# Tuning a nanobody against a FeoA family protein

The target is a FeoA family protein from Actinomycetaceae: MKLSECPTRVTLRLTNLKLPEHSLLRMQEIGVRIGAEATVIQHAGFGGLVLNIAGSRVAIDHRSAKNIEAELVA

The starting binder is a nanobody, numbered sequentially along its chain: QVQLQESGGGLVQAGGSLRLSCAASGGTFSRYAMAWFRQAPGKAREFAAGINGNGSLTDYEDSVKGRFTISRDNAKNTMYLQMNSLKPEDTAVYYCAARDRGWYAFSYPESAYDYWGKGTQVTVSS

The predicted pose of the binder on its target:
Amino acid sequence: MKLSECPTRVTLRLTNLKLPEHSLLRMQEIGVRIGAEATVIQHAGFGGLVLNIAGSRVAIDHRSAKNIEAELVA
Amino acid sequence: QVQLQESGGGLVQAGGSLRLSCAASGGTFSRYAMAWFRQAPGKAREFAAGINGNGSLTDYEDSVKGRFTISRDNAKNTMYLQMNSLKPEDTAVYYCAARDRGWYAFSYPESAYDYWGKGTQVTVSS
């Protein structure tokens, strides 16, 4: 499912990153990569998200959240 | 290589307001995610507010939500922090920080930020 549609407080694994190439490396450097486990902590304004990835918080804009795919873990 | 300079700090009574500015020079400002961090006496430096490159994404530490507003004017290469309803607990040195290629996201730990200002003191008296 799209990360933008995921519920809060469930464990997810990122499965696909449909992000522009100029941003992909920088997103991966902050922990947003295929196979990463993540939790949506809260929804930010204008459809953005705050994630916990590998024990760190990351804020992601709405457009990127629509282009990241995730699955529930267990 | 961006240089950052904070201004607007000072002494204010509880319940008052201040507006901090962070002027940037060098580089292309709109590429940078920006944040305000603060360090109270005897405490670690902590995230207060963050904003992505075009300003479409903002977030705040819980204790300042509803009172502080982060914004940016990319035409003036300046980020702002509007601080309302100030409390003595808001007393700290406030730092602006920048992370390159921050168009779409920003991080919360200080280790994610490459460039820092020297800080501006905010003191809130009771």

All structures and outcomes here are computed predictions, untested by experiment.

## Design 1: Thr58→Val

What does replacing a hydroxyl with a methyl do in the binder's CDR2 loop?

Result: The mutation is predicted to be neutral, so the starting design remains the parent. Threonine only grazes target Ala44, and valine grazes Ala44 and Gly45. The position probably lies too far out for this swap to matter.

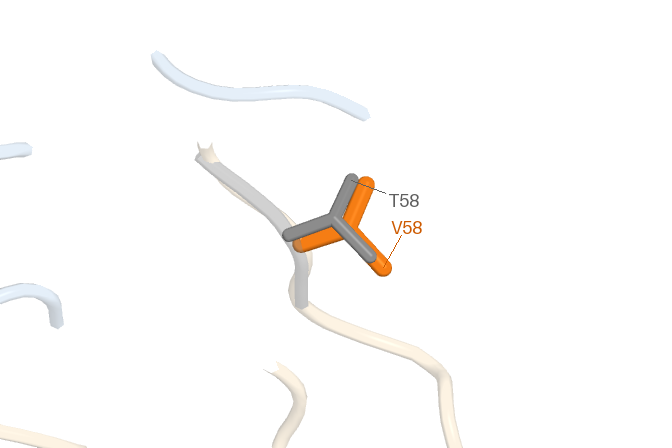
Thr58→Val, with no target residue near enough to draw; close-ups show old side chains in gray, new ones in orange and target residues in blue. Dashes in these pictures mark polar contacts in a single prediction; only those that persist from model to model count as bonds in the text.

## Design 2: Arg101→Gly/Pro109→Asp

How does CDR3 respond to losing an arginine and gaining an acid?

Result: The design ranks level with the parent and is set aside. Glycine gives up most of the packing against target Arg26, and binder Trp103 loses its packing on target His22. Meanwhile, Asp109 hydrogen-bonds to target Ser56, and binder Tyr108 gains a backbone bond with target Arg57. The gains and losses may cancel.

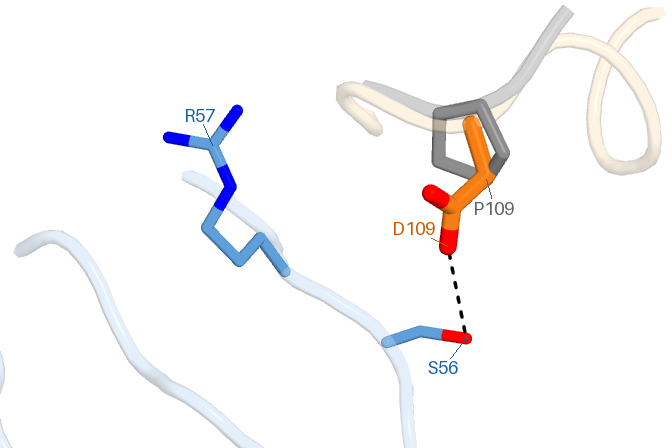
Pro109→Asp beside target Ser56 and Arg57.

## Design 3: Tyr108→Leu/Pro109→Asn

What happens when two neighbors in CDR3 lose their rings?

Result: The pair brings a predicted gain and becomes the parent. Tyr108 lies across target Val50, Arg57, Val58 and Ala59. Leucine packs only on Arg57 but adds a backbone-to-backbone hydrogen bond with it. Asn109 rests on target Ser56, whereas proline merely brushes Arg57. Removing the rigid proline may help the loop follow this target strand, though neither mutation can be credited alone.

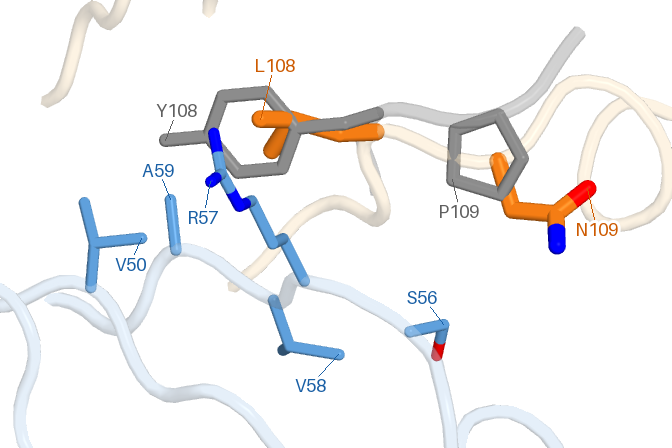
Tyr108→Leu/Pro109→Asn with target Val50 and the stretch from Ser56 to Ala59.

## Design 4: Tyr104→Trp/Ser107→Gly

How does CDR3 fare with a larger ring and a more flexible backbone?

Result: The predicted loss is large, and the parent stays. Tyr104 packs against target Pro20, Ser23 and Asp61 and shares a backbone bond with Asp61, while Ser107 touches target Ile30. The mutant cannot be placed reliably on the target. Tryptophan may crowd the site, or glycine may loosen the loop.

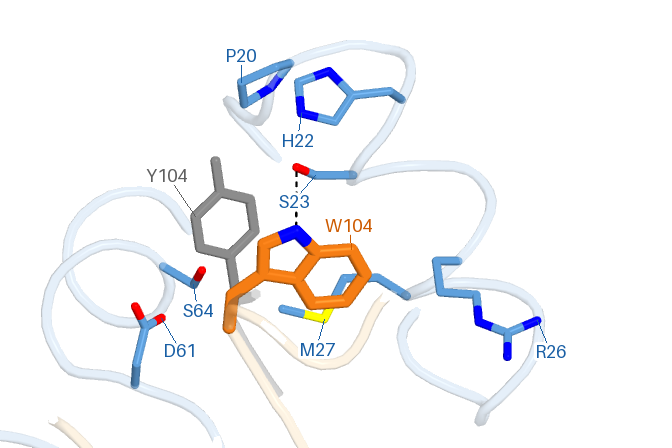
Tyr104→Trp among target Pro20, His22, Ser23, Arg26, Met27, Asp61 and Ser64.

## Design 5: Arg101→Trp

What if a bulky aromatic replaces this CDR3 arginine?

Result: The predicted effect is negative, and the mutation is dropped. Tryptophan removes a positive charge near target Arg26 and packs on both Arg26 and Ile30. However, binder Arg99 loses its packing on Arg26, and binder Trp103 its packing on target His22. Since glycine is tolerated here in design 2, the added bulk is a likelier cause than the missing arginine.

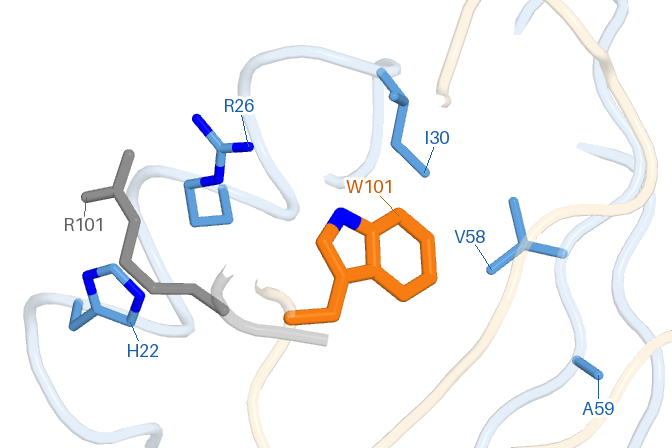
Arg101→Trp near target His22, Arg26 and Ile30.

## Design 6: Asp100→Phe

What comes of trading a CDR3 acid for a hydrophobic ring?

Result: The design ranks worse than the parent and is discarded. Both residues hydrogen-bond to target Arg26 through their backbone, so the contacts do not explain the loss. Aspartate may supply useful negative charge near that arginine or support the loop's shape.

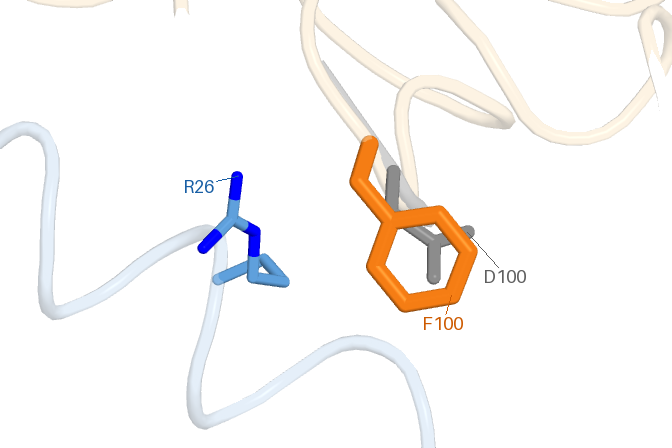
Asp100→Phe next to target Arg26.

## Design 7: Asn52→Asp/Phe106→Gly

What follows from adding an acid to CDR2 while removing a CDR3 side chain?

Result: The pair is predicted to be severely damaging and is not kept. In the parent, Asn52 sits just within reach of target Asp61, and Phe106 both packs on target Ala59 and pairs with its backbone. The mutant has no dependable binding arrangement. Repulsion between the aspartates and loss of the ring are both plausible causes.

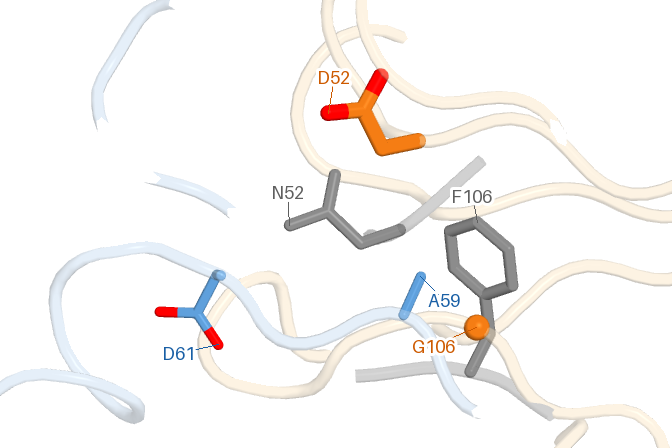
Asn52→Asp/Phe106→Gly with target Ala59 and Asp61.

## Design 8: Phe106→Met

How does a flexible hydrophobic side chain compare with the ring?

Result: Methionine gives a predicted loss, so Phe106 stays. The backbone bond and packing with target Ala59 both persist, leaving no missing contact to blame. A flat, rigid ring may simply cover the small alanine better.

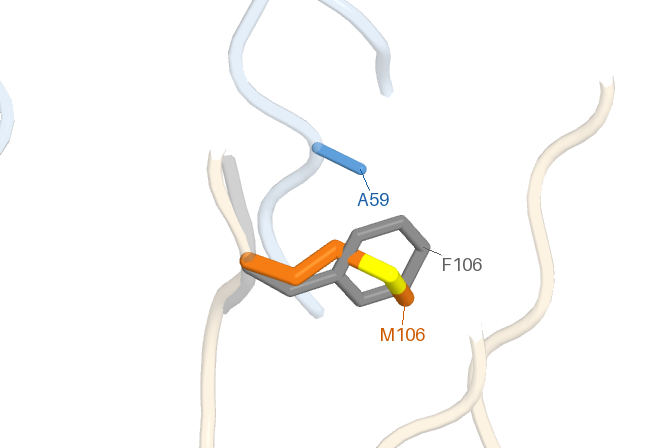
Phe106→Met against target Ala59.

## Design 9: Asn52→Lys/Asp114→Glu

What do a lysine in CDR2 and a longer acid in CDR3 change?

Result: The pair is predicted to be tolerated without benefit, and the parent stands. Lys52 turns a faint contact with target Asp61 into packing and a salt bridge. Glu114 preserves aspartate's salt bridge with target Arg26. The new charge pair may only just repay the cost of immobilizing lysine and displacing water.

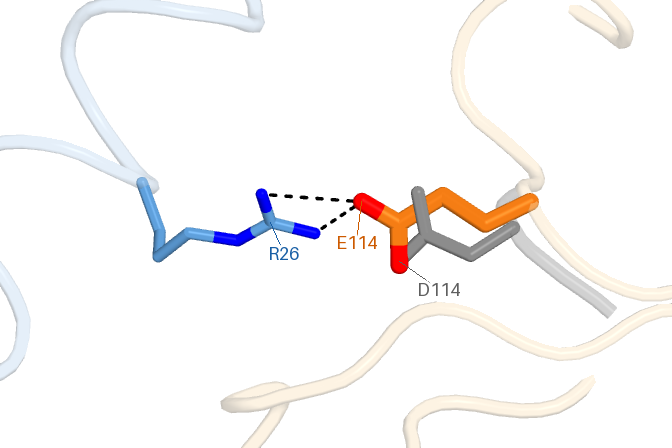
Asp114→Glu with target Arg26.

## Design 10: Tyr104→Asn

What happens when a small amide replaces this CDR3 tyrosine?

Result: The mutation is predicted to be advantageous, giving a new parent. Asparagine gives up packing on target Pro20, Ser23 and Asp61, keeps the backbone bond with Asp61, and adds a hydrogen bond to target Ser64. Elsewhere, binder Asp59 switches from target Gln42 to a salt bridge with target Arg57, and binder Arg99 loses its bridge to target Glu29. A compact hydrogen-bonding group seems to suit this polar patch.

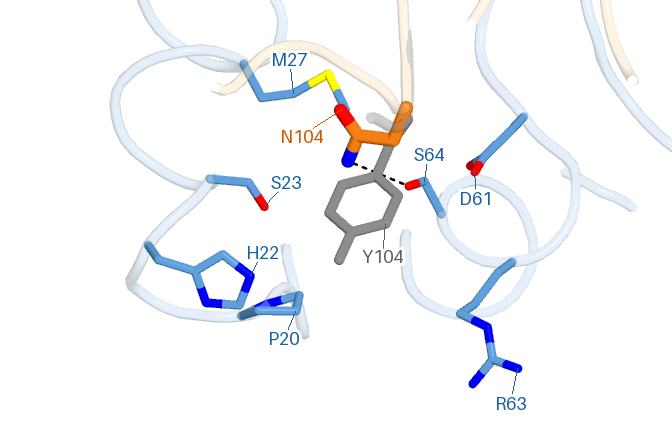
Tyr104→Asn with nearby target residues including Pro20, Ser23, Asp61 and Ser64.

## Design 11: Arg99→Glu/Asn109→Glu

What is the effect of two more acids in CDR3?

Result: The predicted gain is large, and both mutations are carried forward. Arg99 holds a positive charge close to target Arg26, whereas Glu99 forms a salt bridge there. Asn109 only skims target Ser56, but Glu109 packs on it and engages target Arg57 through a salt bridge and a hydrogen bond to its backbone.

Binder Arg101 also gains a bridge to target Glu29, while binder Asp114 and Asp59 lose theirs to Arg26 and Arg57. Better charge matching at the two target arginines is the likely reason for the gain.

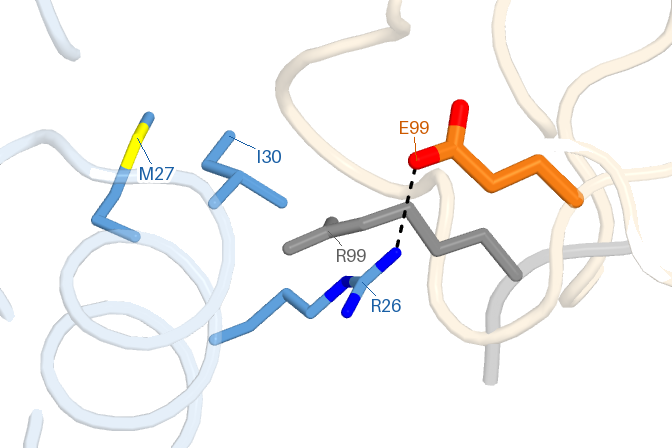
Arg99→Glu near target Arg26, Met27 and Ile30.

## Design 12: Asn104→Ser/Phe106→Arg

How do a shorter polar residue and a long basic one fare in CDR3?

Result: The design ranks far worse, so the parent is retained. There, Asn104 hydrogen-bonds to target Ser23 and Asp61, and Phe106 covers target Ala59. The mutant's position on the target is too uncertain to read contacts from. Serine may fall short of those partners, or arginine may be a poor cover for alanine.

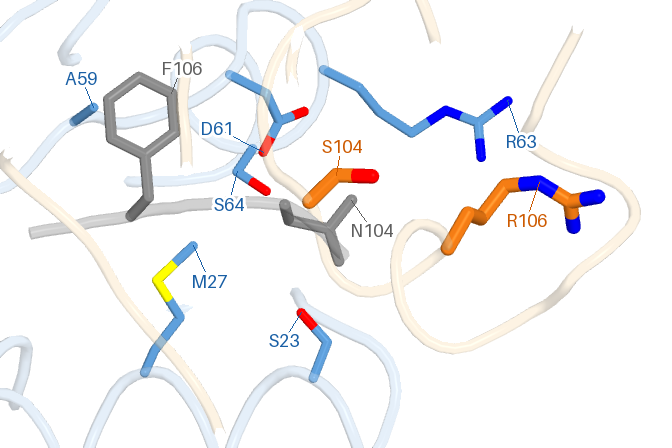
Asn104→Ser/Phe106→Arg with target Ser23, Ala59, Asp61 and Ser64.

## Design 13: Asn104→His/Phe106→Tyr

What if the same two positions receive polar rings?

Result: The predicted effect is about nil, and the parent is unchanged. His104 loses the bond to target Ser23 but preserves the hydrogen bonds and packing with target Asp61. Tyr106 reproduces phenylalanine's contacts with target Ala59. Keeping a hydrogen-bonding group at 104 and a ring at 106 may be enough.

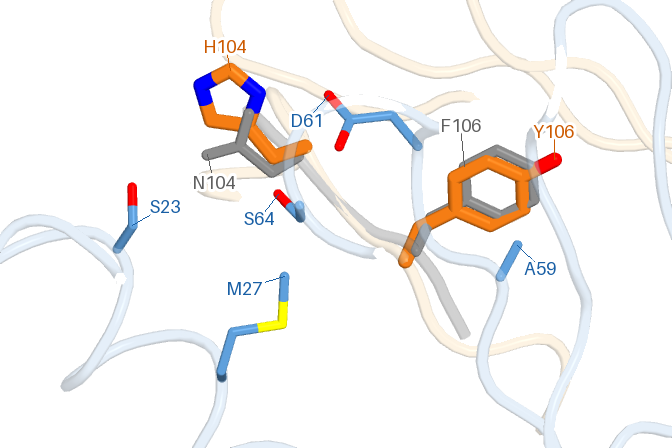
Asn104→His/Phe106→Tyr with target Ser23, Ala59, Asp61 and Ser64.

## Design 14: Glu109→Asn

What happens if position 109 alone returns to asparagine?

Result: The reversal ranks worse, so Glu109 stays. Asparagine still packs on target Ser56 and bonds to the backbone of target Arg57, but the salt bridge disappears. Neighboring Leu108 also loses one hydrogen bond to Arg57. This single mutation shows that Glu109 contributes to the predicted gain of design 11, probably through its charge.

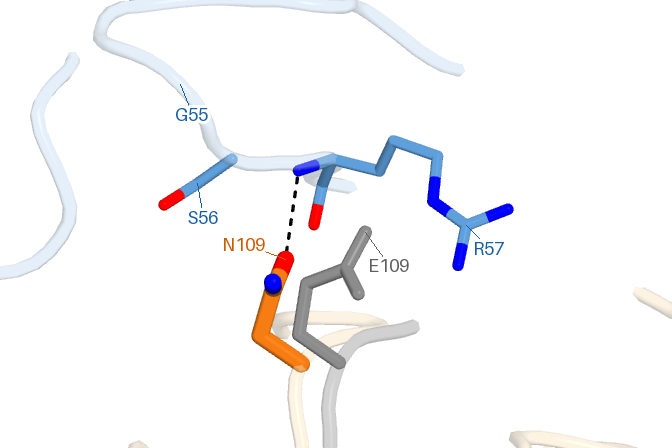
Glu109→Asn beside target Gly55, Ser56 and Arg57.

## Design 15: Leu57→Phe/Asp100→Tyr

What does a new aromatic in each of CDR2 and CDR3 do?

Result: The predicted effect is strongly negative, and neither mutation is kept. Phe57 touches target Ala59, Ile60 and Asp61, as leucine does. Tyr100 loses the backbone bond to target Arg26, and binder Asn104 loses its packing and one hydrogen bond with Asp61. Design 6 makes the ring at 100 a suspect, but Phe57 may share the blame.

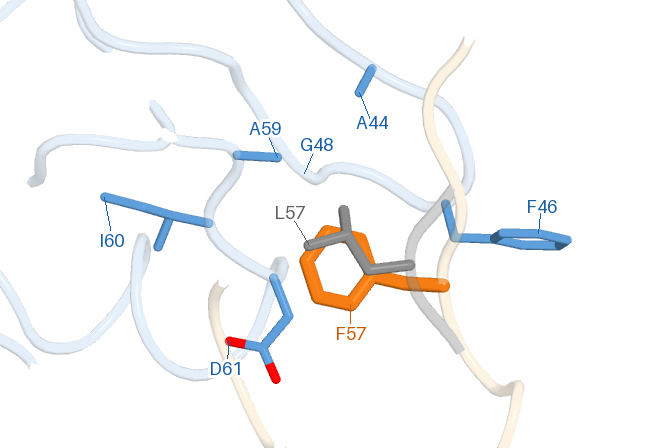
Leu57→Phe with nearby target residues including Phe46, Ala59, Ile60 and Asp61.

## Design 16: Trp103→Ile/Asn104→Gln

How does CDR3 take a smaller hydrophobic residue beside a longer amide?

Result: The pair gives a predicted loss and is set aside. Trp103 packs on target His22, while isoleucine only brushes target Asp61. Gln104 keeps the bond to target Ser23 and the backbone pairing with Asp61, but loses asparagine's other contacts with Asp61. Either change could be responsible.

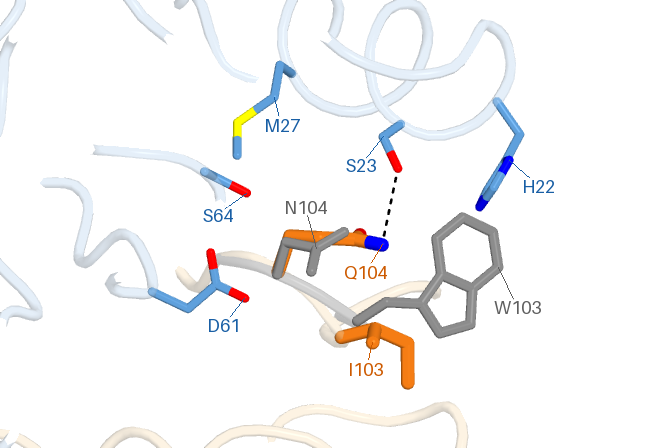
Trp103→Ile/Asn104→Gln with target His22, Ser23, Asp61 and Ser64.

## What this target wants

Design 11 is the best overall. It carries Arg99→Glu/Tyr104→Asn/Tyr108→Leu/Pro109→Glu and ranks far better than the start, with a confidently predicted interface.

Its sequence is: QVQLQESGGGLVQAGGSLRLSCAASGGTFSRYAMAWFRQAPGKAREFAAGINGNGSLTDYEDSVKGRFTISRDNAKNTMYLQMNSLKPEDTAVYYCAAEDRGWNAFSLEESAYDYWGKGTQVTVSS

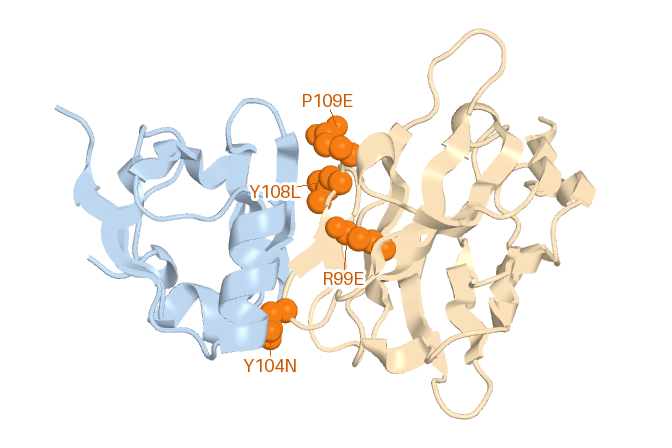
The final complex, with the target in pale blue, the binder in pale orange and side chains that differ from the start as orange spheres.

The predictions favor acids facing the target's two arginines: binder Glu99 at helical Arg26, with Asp100 alongside, and binder Glu109 at Arg57 on the strand. Of the two glutamates, only Glu109 is tested alone.

Along that strand, they favor a CDR3 whose backbone pairs with target Asp61, Ala59 and Arg57 through binder positions 104, 106 and 108. Position 104 does well with asparagine, 106 with an aromatic ring, and 108 with leucine. Histidine at 104 and tyrosine at 106 are tolerated together. Further packing comes from binder Trp103 on target His22, binder Ala105 on target Met27 and Ile60, and binder Leu57 on target Ala59 to Asp61.

The predictions argue against bulky aromatics at binder positions 100 and 101, removing the ring at 106, and giving up the acid at 109.